# A nanobody against a periplasmic heavy metal sensor

The target is a periplasmic heavy metal sensor from Pseudomonadota. Its site is largely helical, with hydrophobic side chains set among polar and charged ones.

Target sequence: MKRLITLATLLVSSLASAQHLHQHPAGQEQNARLPGAPYAGMQQREVKAFSAQQMEDLRSGKGMSLALPAELNGYPGPSHVLALADQLRLSETQVAKTWQLFSAMQRETIELGERLILAEAALDRLFREKGASWESVQAATTDAARIHGALRAAHLRYHLSMADVLEPAQIKEYERLRGYR

Starting nanobody: QVQLQESGGGLVQAGGSLRLSCAASGRFFKYYAVGWFRQAPGKEREFVAAIGPIDGSTYDADSVKGRFAISRDNAKNTVYLQMNSLKPEDTAVYYCAAIINFFLGIRAEYYEYWGQGTQVTVSS

Computed backbone of the complex, before any changes:
């Protein structure tokens, strides 16, 4: 199994977001935190509704707290399970299954993340180009909400599948190691 | 959680070679993407090379392309950085970093786990 890993995998998908080329985004973030001007600087964003970090998370399939109902209620996430595989005493079969779930989750959530970025860009464009109407805003926000729901469901789906791979004792140990119990 | 330890740094003359090693704890390091970064005094940490999980693809920064080669030996839980044709500007502390991810990134903030670093000094 080979993955294509290029500078373009992350940089090309975020080329409009020059902040990701620097190790120090603090200057822009600090300016955005000035008193009385909480949105200052945000007008320069590639998609004004998303920070540079949110854009990167969407493009890399990060959880973004979307699966907390599962994670905090006894349904561990595949990436965290894999990180704790030795401490949880996972079998090689369980690790292989966990990797398969994680890989599938990443592909699905990256695809949905890209679709969400496009939907929010379309909404931003309606206002930027002064073409917004009530009808077009309703349509664009409905589309974005539908995609956001699908993204959240995708993250939650893999937490469900992960629980089927683990034994109850491993789930309890996971919760202890993560500090939930 | 994975713990990383670099080794193989040292002093070498320009034109020489070194091989850095990044050894990892645990049985499942093969599922981690691994990157090498370096930081020279007074400069920001910069990306050097990365390798995907298992036998994944590699990517080298333009500044080291053709001179450095990243590889992994999953049986030994180790990732290597072979550095050839070394130049004084390669002098830096070299860090390995890891994350569970199908894709690689070139930003240091992308990686979750870090080693302590190993010094490489290239004299002219």
């Amino acid at each position: 199994m080979k993955r294509l890993i290029t500078l373009a995998t992350l940089l090309v998908s975020s080329l409009a977001s020059a902040q990701h080329l620097h190790q120090h985004p603090a200057g822009q973030e600090q300016n955005a935190r000035l008193p009385g001007a909480p949105y200052a600087g945000m007008q320069q964003r590639e998609v004004k509704a998303f920070s540079a970090q949110q854009m990167e998370d969407l493009r890399s399939g990060k959880g973004m707290s979307l699966a907390l109902p599962a994670e905090l209620n006894g349904y561990p996430g595949p990436s965290h399970v894999l990180a704790l595989a030795d401490q949880l005493r996972l079998s090689e079969t369980q690790v292989a299954k966990t990797w398969q779930l994680f890989s599938a989750m990443q592909r699905e959530t990256i695809e949905l993340g890209e679709r969400l970025i496009l939907a929010e860009a379309a909404l931003d464009r309606l206002f930027r180009e002064k073409g917004a109407s009530w009808e077009s805003v309703q349509a664009a926000t409905t589309d974005a909400a539908r995609i956001h729901g699908a993204l959240r469901a995708a993250h939650l789906r893999y937490h469900l599948s992960m629980a089927d791979v683990l034994e109850p004792a491993q789930i309890k140990e996971y919760e202890r190691l993560r500090g939930y119990r | 959680q994975v713990q990383l330890q670099e080794s193989g740094g040292g002093l070498v003359q320009a034109g020489g070679s070194l091989r850095l090693s990044c050894a990892a704890s645990g049985r499942f390091f093969k599922y981690y993407a691994v990157g090498w970064f370096r930081q020279a005094p007074g400069k920001e940490r910069e990306f050097v090379a990365a390798i995907g999980p298992i036998d994944g693809s590699t990517y080298d920064a333009d500044s080291v392309k053709g001179r450095f080669a990243i590889s992994r030996d999953n049986a030994k839980n180790t990732v290597y950085l072979q550095m050839n044709s070394l130049k004084p500007e390669d002098t830096a502390v070299y860090y390995c970093a890891a994350i569970i991810n199908f894709f690689l990134g070139i930003r240091a903030e992308y990686y979750e786990y870090w080693g302590q670093g190993t010094q490489v000094t290239v004299s002219s």

Numbering is sequential along each chain, not an antibody scheme. All structures and binding outcomes here are computed, not measured. Each variant is built on the best design so far, the parent, and compared with it.

## CDR1 and the Val95–Trp99 surface

We begin with Tyr31 to Leu in CDR1, where the tyrosine lies against the target's Val95 and Trp99. The variant ranks below the parent for predicted binding. It has no reliable modelled placement, so its contacts are unknown, but leucine may be a poor substitute for a broad ring beside tryptophan.

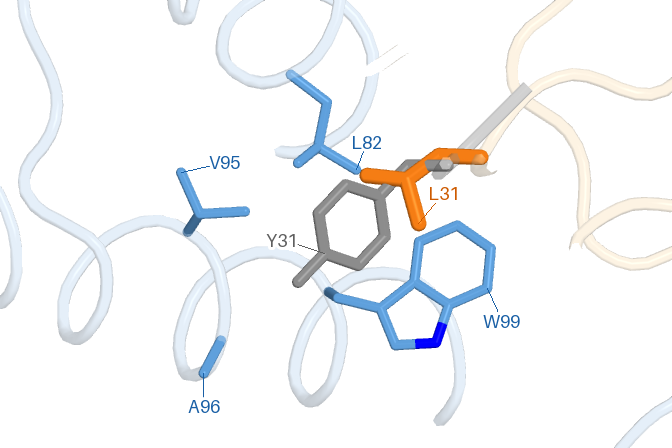
Tyr31 to Leu near target Val95 and Trp99, with the old side chain gray, the new one orange and target residues blue. Here and below, any dashes link polar atoms that lie close in one sampled model; the text counts only contacts that most of the models share.

The next variant combines Tyr31 to Gly, Tyr59 to Phe and Tyr110 to Met. Tyr31 covers Val95 and Trp99, Tyr59 in CDR2 grazes target Leu7, and Tyr110 in CDR3 has no stable contact. Together they greatly weaken predicted binding. The placement is again uncertain; losing the Tyr31 ring is a plausible cause, though not an isolated one.

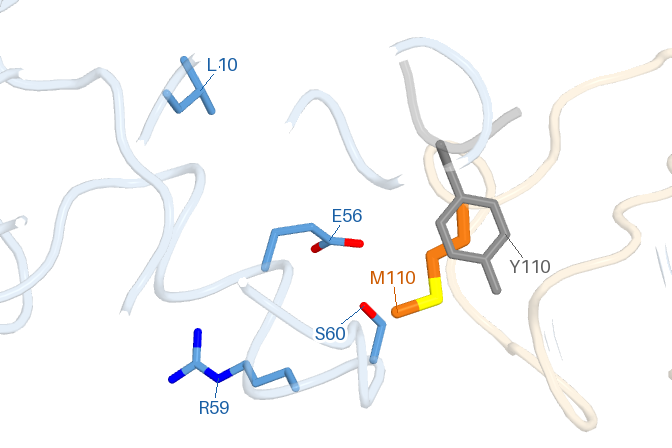
Tyr110 to Met near target Glu56, Arg59 and Ser60.

## The middle of CDR3

Here Ile100 goes to Gln, Asn101 to Lys and Gly105 to Ala. Ile100 sits against the target's Leu82, Ala83 and Phe102, Asn101 hydrogen-bonds to target Gln106, and Gly105 has no lasting contact. Carrying all three, the binder is expected to bind worse than the parent. No dependable complex emerges. A polar amide may be unwelcome in that hydrophobic patch, but any of the three could contribute.

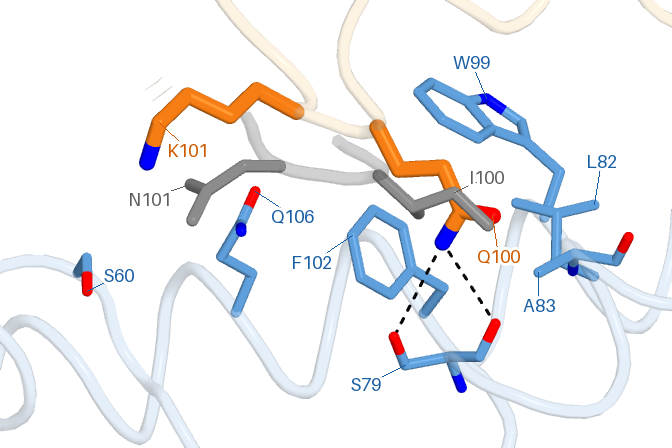
Ile100 to Gln and Asn101 to Lys near target Leu82, Ala83, Phe102 and Gln106.

Now the binder's own Phe102 goes to Ala. It rests against target Arg3 and Trp99 and makes backbone hydrogen bonds to Arg3 and Gln106. This variant ranks far higher for predicted binding and becomes the parent. The pose shifts, and alanine keeps the Trp99 contact and the Gln106 bond while letting go of Arg3. The ring was probably too bulky for the loop to settle well, and a backbone bond needs no large side chain.

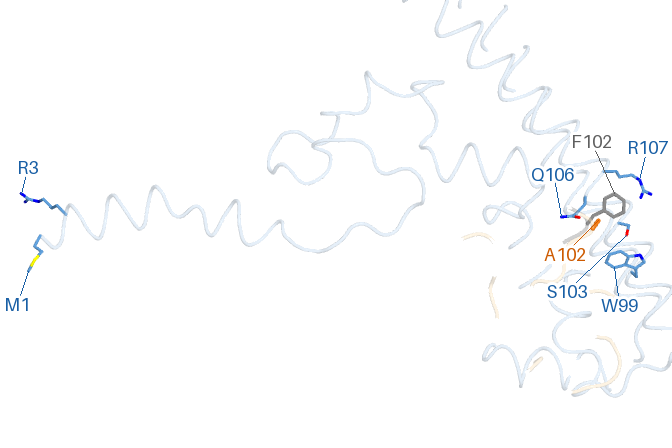
Binder Phe102 to Ala near target Arg3, Trp99 and Gln106.

## Val95, Glu56 and their neighbors

Phe28 to Tyr adds a hydroxyl to a CDR1 ring that contacts target Ala85, Asp86 and Val95. Predicted binding is essentially unchanged, and the parent stays. Tyrosine keeps the same partners, suggesting that the shared ring does the work. In a shifted pose, Tyr31 gains target Leu82 while Ala102 loses Trp99.

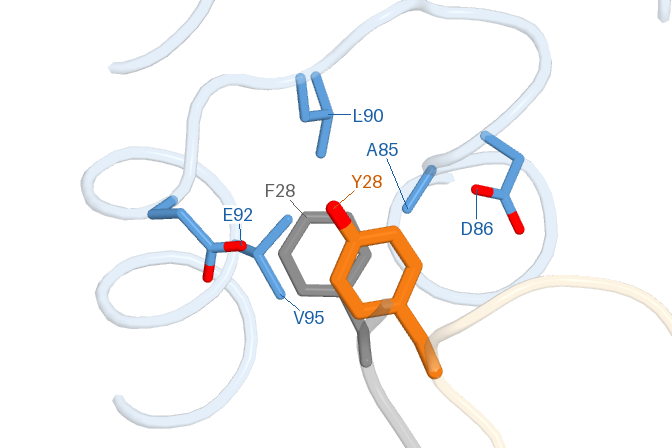
Phe28 to Tyr near target Ala85, Asp86 and Val95.

The binder's Tyr110, which now just brushes target Glu56, goes to Arg. With it, the binder is predicted to bind better, and this becomes the parent. Arginine forms a salt bridge with Glu56, and Ala102 trades Trp99 for target Ser103. The gain may come from the charge pair, the resettled loop, or both.

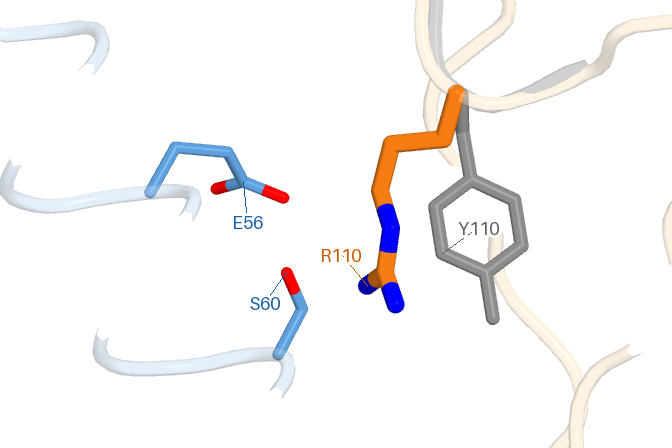
Tyr110 to Arg near target Glu56 and Ser60.

Phe28 to Tyr returns on this parent, where the ring still meets Ala85, Asp86 and Val95. The variant ranks about level for predicted binding and is not kept. Those contacts persist, although binder Arg27 loses a salt bridge to target Glu92. The hydroxyl seems tolerated without adding much.

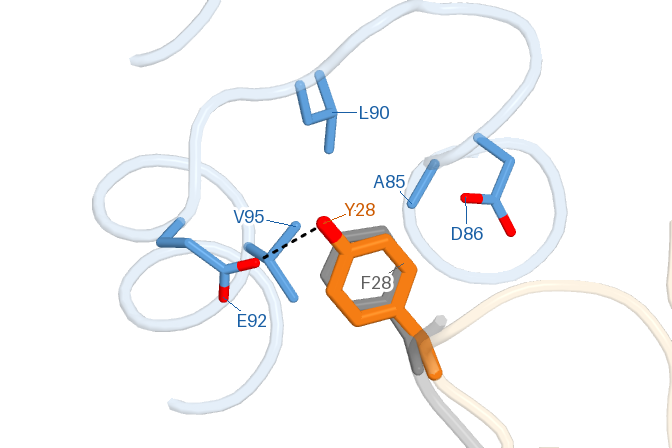
Phe28 to Tyr near target Asp86, Glu92 and Val95.

## Around Gln106 and Asp86

This variant joins Tyr32 to Asn, Phe103 to Tyr and Arg107 to Met. Tyr32 skims target Leu82 and Ala83, Phe103 leans on Gln106, and the binder's Arg107 pairs with Glu56. The set sharply weakens predicted binding. Asn32 has no stable partner, Tyr103 meets Gln106 and target Ile110, Met107 touches target His20, and Arg27 gains packing against Asp86. The lost salt bridge may matter, but the three effects cannot be separated.

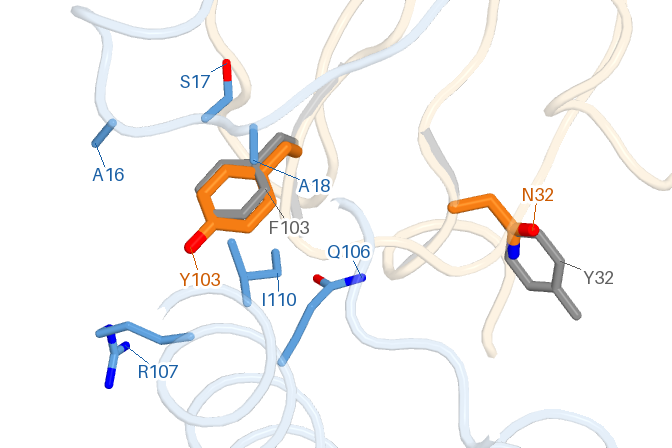
Phe103 to Tyr and Tyr32 to Asn, with the old binder laid onto the new pose and target Gln106, Arg107 and Ile110 drawn.

Next come Arg27 to Thr, Pro53 to Phe and Ile54 to Asp. Arg27 makes a backbone hydrogen bond to target Asp86 and a salt bridge to Glu92, while Pro53 and Ile54 of CDR2 lie against Trp99. So changed, the binder is expected to bind far worse. Thr27 keeps the backbone bond and adds a side-chain bond to Asp86, but loses the salt bridge. Phe53 still reaches Trp99, whereas Asp54 makes no stable contact. A carboxylate is probably a poor neighbor for the indole ring, though it may be only part of the cost.

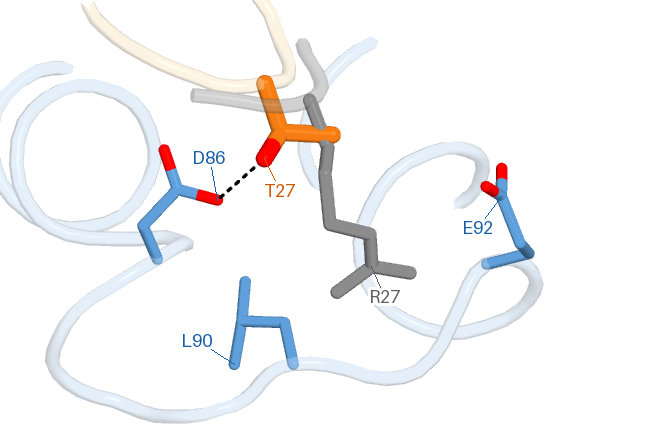
Arg27 to Thr near target Asp86, Leu90 and Glu92.

Phe103 to Leu alters only the side chain resting on target Gln106. It ranks lower for predicted binding. The pose moves, leucine contacts target Ile110 instead, and Ala102 loses Ser103. A flat ring may cover this stretch of helix better than a branched side chain.

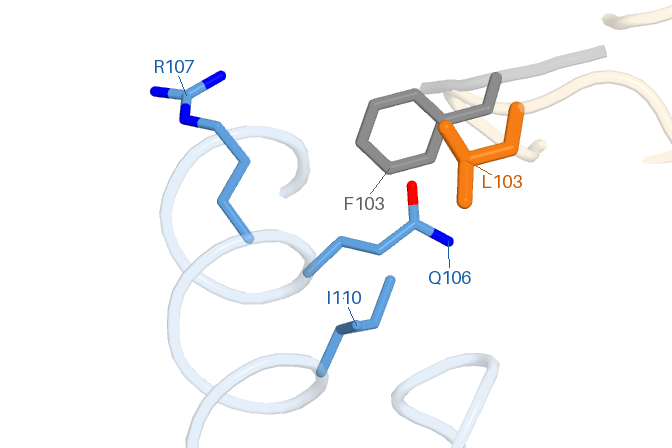
Phe103 to Leu near target Gln106, Arg107 and Ile110.

## Beside Trp99 and Leu82

Ile54 to Leu exchanges one isomer for another against target Trp99. Predicted binding hardly changes, and the parent stays. Leucine holds that contact, while Arg27 loses its bridge to Glu92. Hydrophobic character seems to matter more here than exact branching.

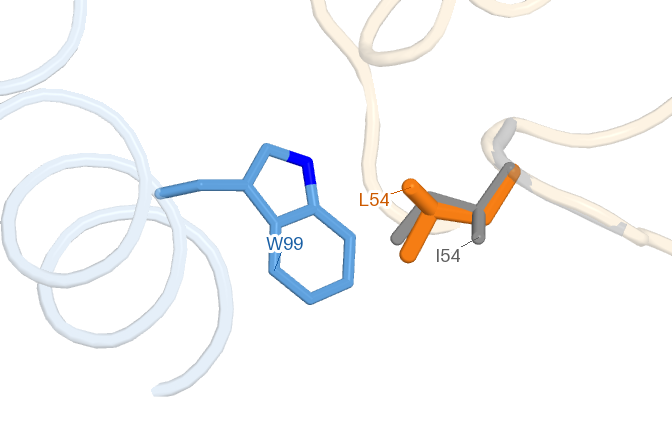
Ile54 to Leu beside target Trp99, with the old binder laid onto the new pose.

Tyr32 to Arg replaces the ring that lightly touches target Leu82 and Ala83. This binder is predicted to bind worse than the parent. Arginine makes the same faint contacts, and binder Gln1 loses a backbone hydrogen bond to target Gln87. The local contacts explain little; perhaps tyrosine supports the loop, or a charge sits badly by these nonpolar residues.

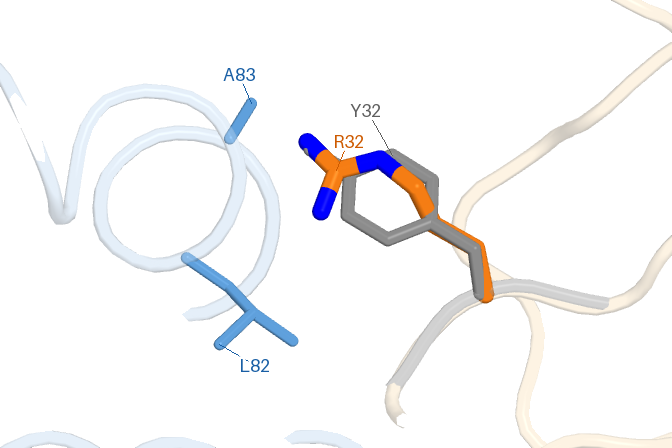
Tyr32 to Arg near target Leu82 and Ala83.

## Across CDR1 and CDR3

Phe28 to Tyr now accompanies Asn101 to Ser and Arg110 to Gly. Phe28 contacts target Ala85, Asp86 and Val95, Asn101 bonds to Gln106, and Arg110 pairs with Glu56. The variant ranks higher for predicted binding and becomes the parent.

Tyr28 and Ser101 preserve their predecessors' contacts, while Gly110 only grazes Glu56. The pose shifts, Ala102 returns from Ser103 to Trp99, and the Gln1–Gln87 and Arg27–Glu92 links disappear. These contacts do not readily explain the gain. Since Tyr28 alone was neutral, the smaller CDR3 residues may let the loop seat better, but neither is isolated. The salt bridge from position 110 appears dispensable in this setting.

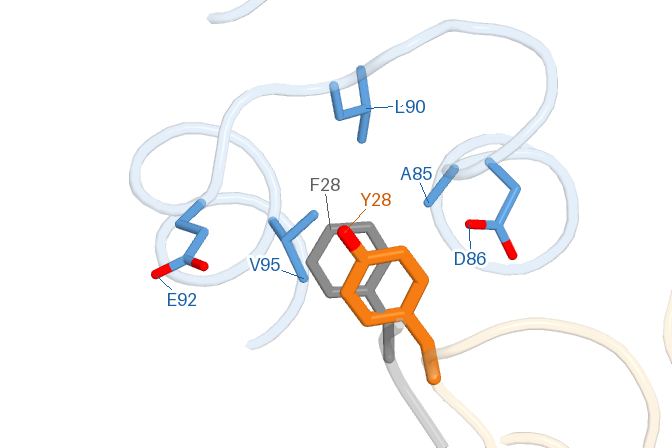
Phe28 to Tyr near target Ala85, Asp86 and Val95.

## The flanks and center of CDR3

Glu109 to His changes a binder residue whose backbone hydrogen-bonds to target Gln53. It leaves predicted binding about where it was and is not kept. In a shifted pose, histidine lies against Glu56 instead, so one peripheral contact may simply offset another.

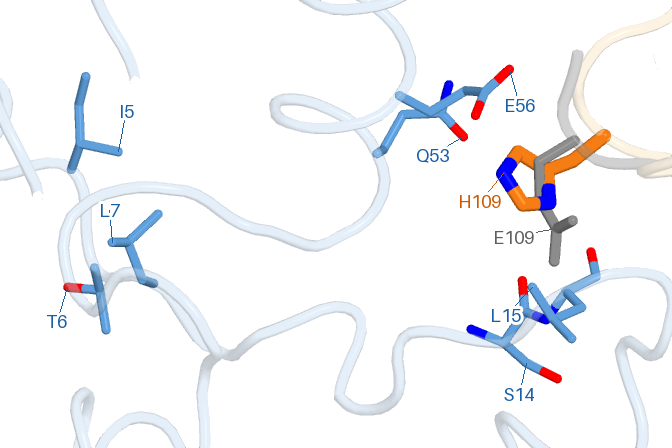
Glu109 to His near target Gln53 and Glu56.

The binder's Ile99, resting against target Lys62, goes to Met. This variant is expected to bind much like the parent, which stays. As the pose adjusts, methionine makes only glancing contact with Lys62, while Gly110 gains a backbone hydrogen bond to it, possibly in compensation.

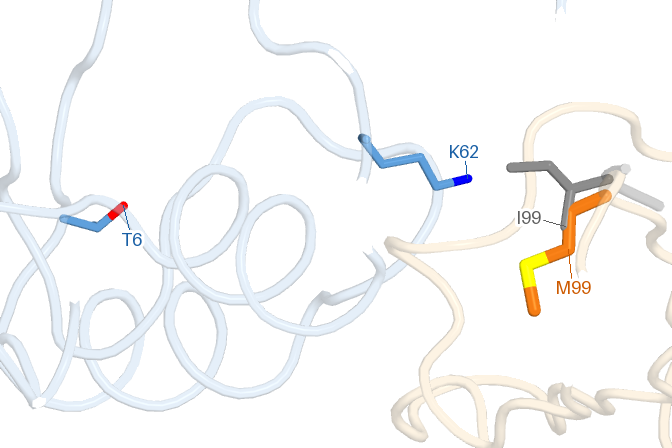
Ile99 to Met near target Thr6 and Lys62.

Pro53 to Met is combined with Ile100 to Leu and Ser101 to Gly. Pro53 touches target Trp99, Ile100 meets target Leu82, Ala83 and Phe102, and Ser101 bonds to Gln106. The variant ranks far lower for predicted binding and cannot be placed reliably. Removing proline and introducing glycine could loosen both loops, and glycine has no side chain to offer Gln106, but no single cause is established.

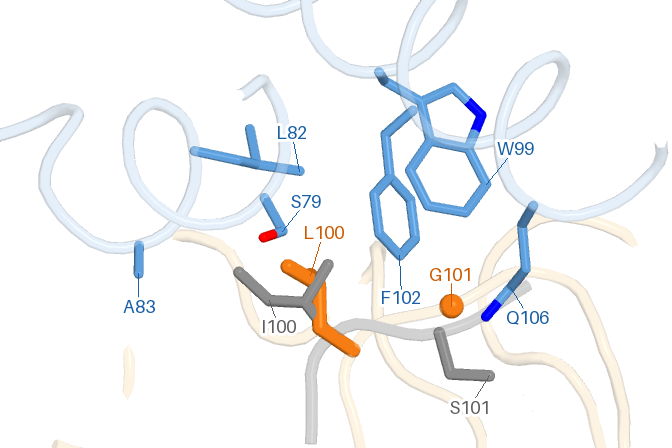
Ile100 to Leu and Ser101 to Gly near target Leu82, Phe102 and Gln106.

## What this surface asks of a binder

The best design carries Phe28 to Tyr, Asn101 to Ser, Phe102 to Ala and Tyr110 to Gly. Its modelled interface is confident, and its predicted binding is far better than that of the start.

Final nanobody: QVQLQESGGGLVQAGGSLRLSCAASGRYFKYYAVGWFRQAPGKEREFVAAIGPIDGSTYDADSVKGRFAISRDNAKNTVYLQMNSLKPEDTAVYYCAAIISAFLGIRAEGYEYWGQGTQVTVSS

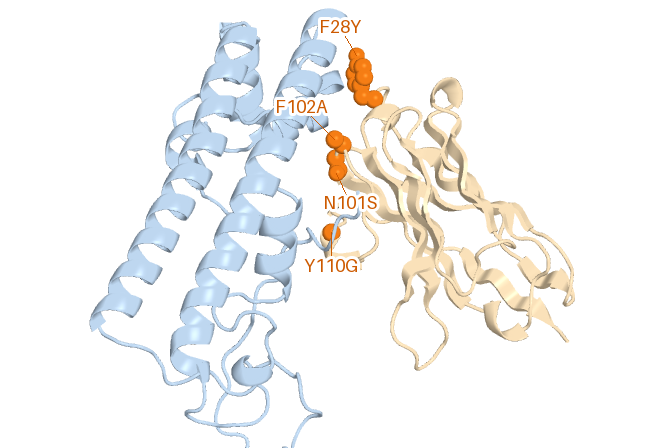
The final complex, with the target pale blue, the binder pale orange and side chains that differ from the start as orange spheres.

The predictions favor nonpolar cover for the target's Leu82, Val95, Trp99 and Phe102. On the binder, that means Phe or Tyr at 28, Tyr at 31, Pro at 53, Ile or Leu at 54, and Ile at 100. At target Gln106 they favor a hydrogen-bonding Ser or Asn at 101, a small residue at 102 that bonds through its backbone, and Phe at 103. Arg27 pairs with target Asp86 in the final model, while binder positions 99, 109 and 110 look more permissive.

The predictions argue against restoring the bulky Phe at 102, putting Leu at 31 or 103, or putting Arg at 32. Polar residues at 54 or 100, and loss of Pro53 or the binder's Arg107, also look risky, though that evidence comes only from combined substitutions.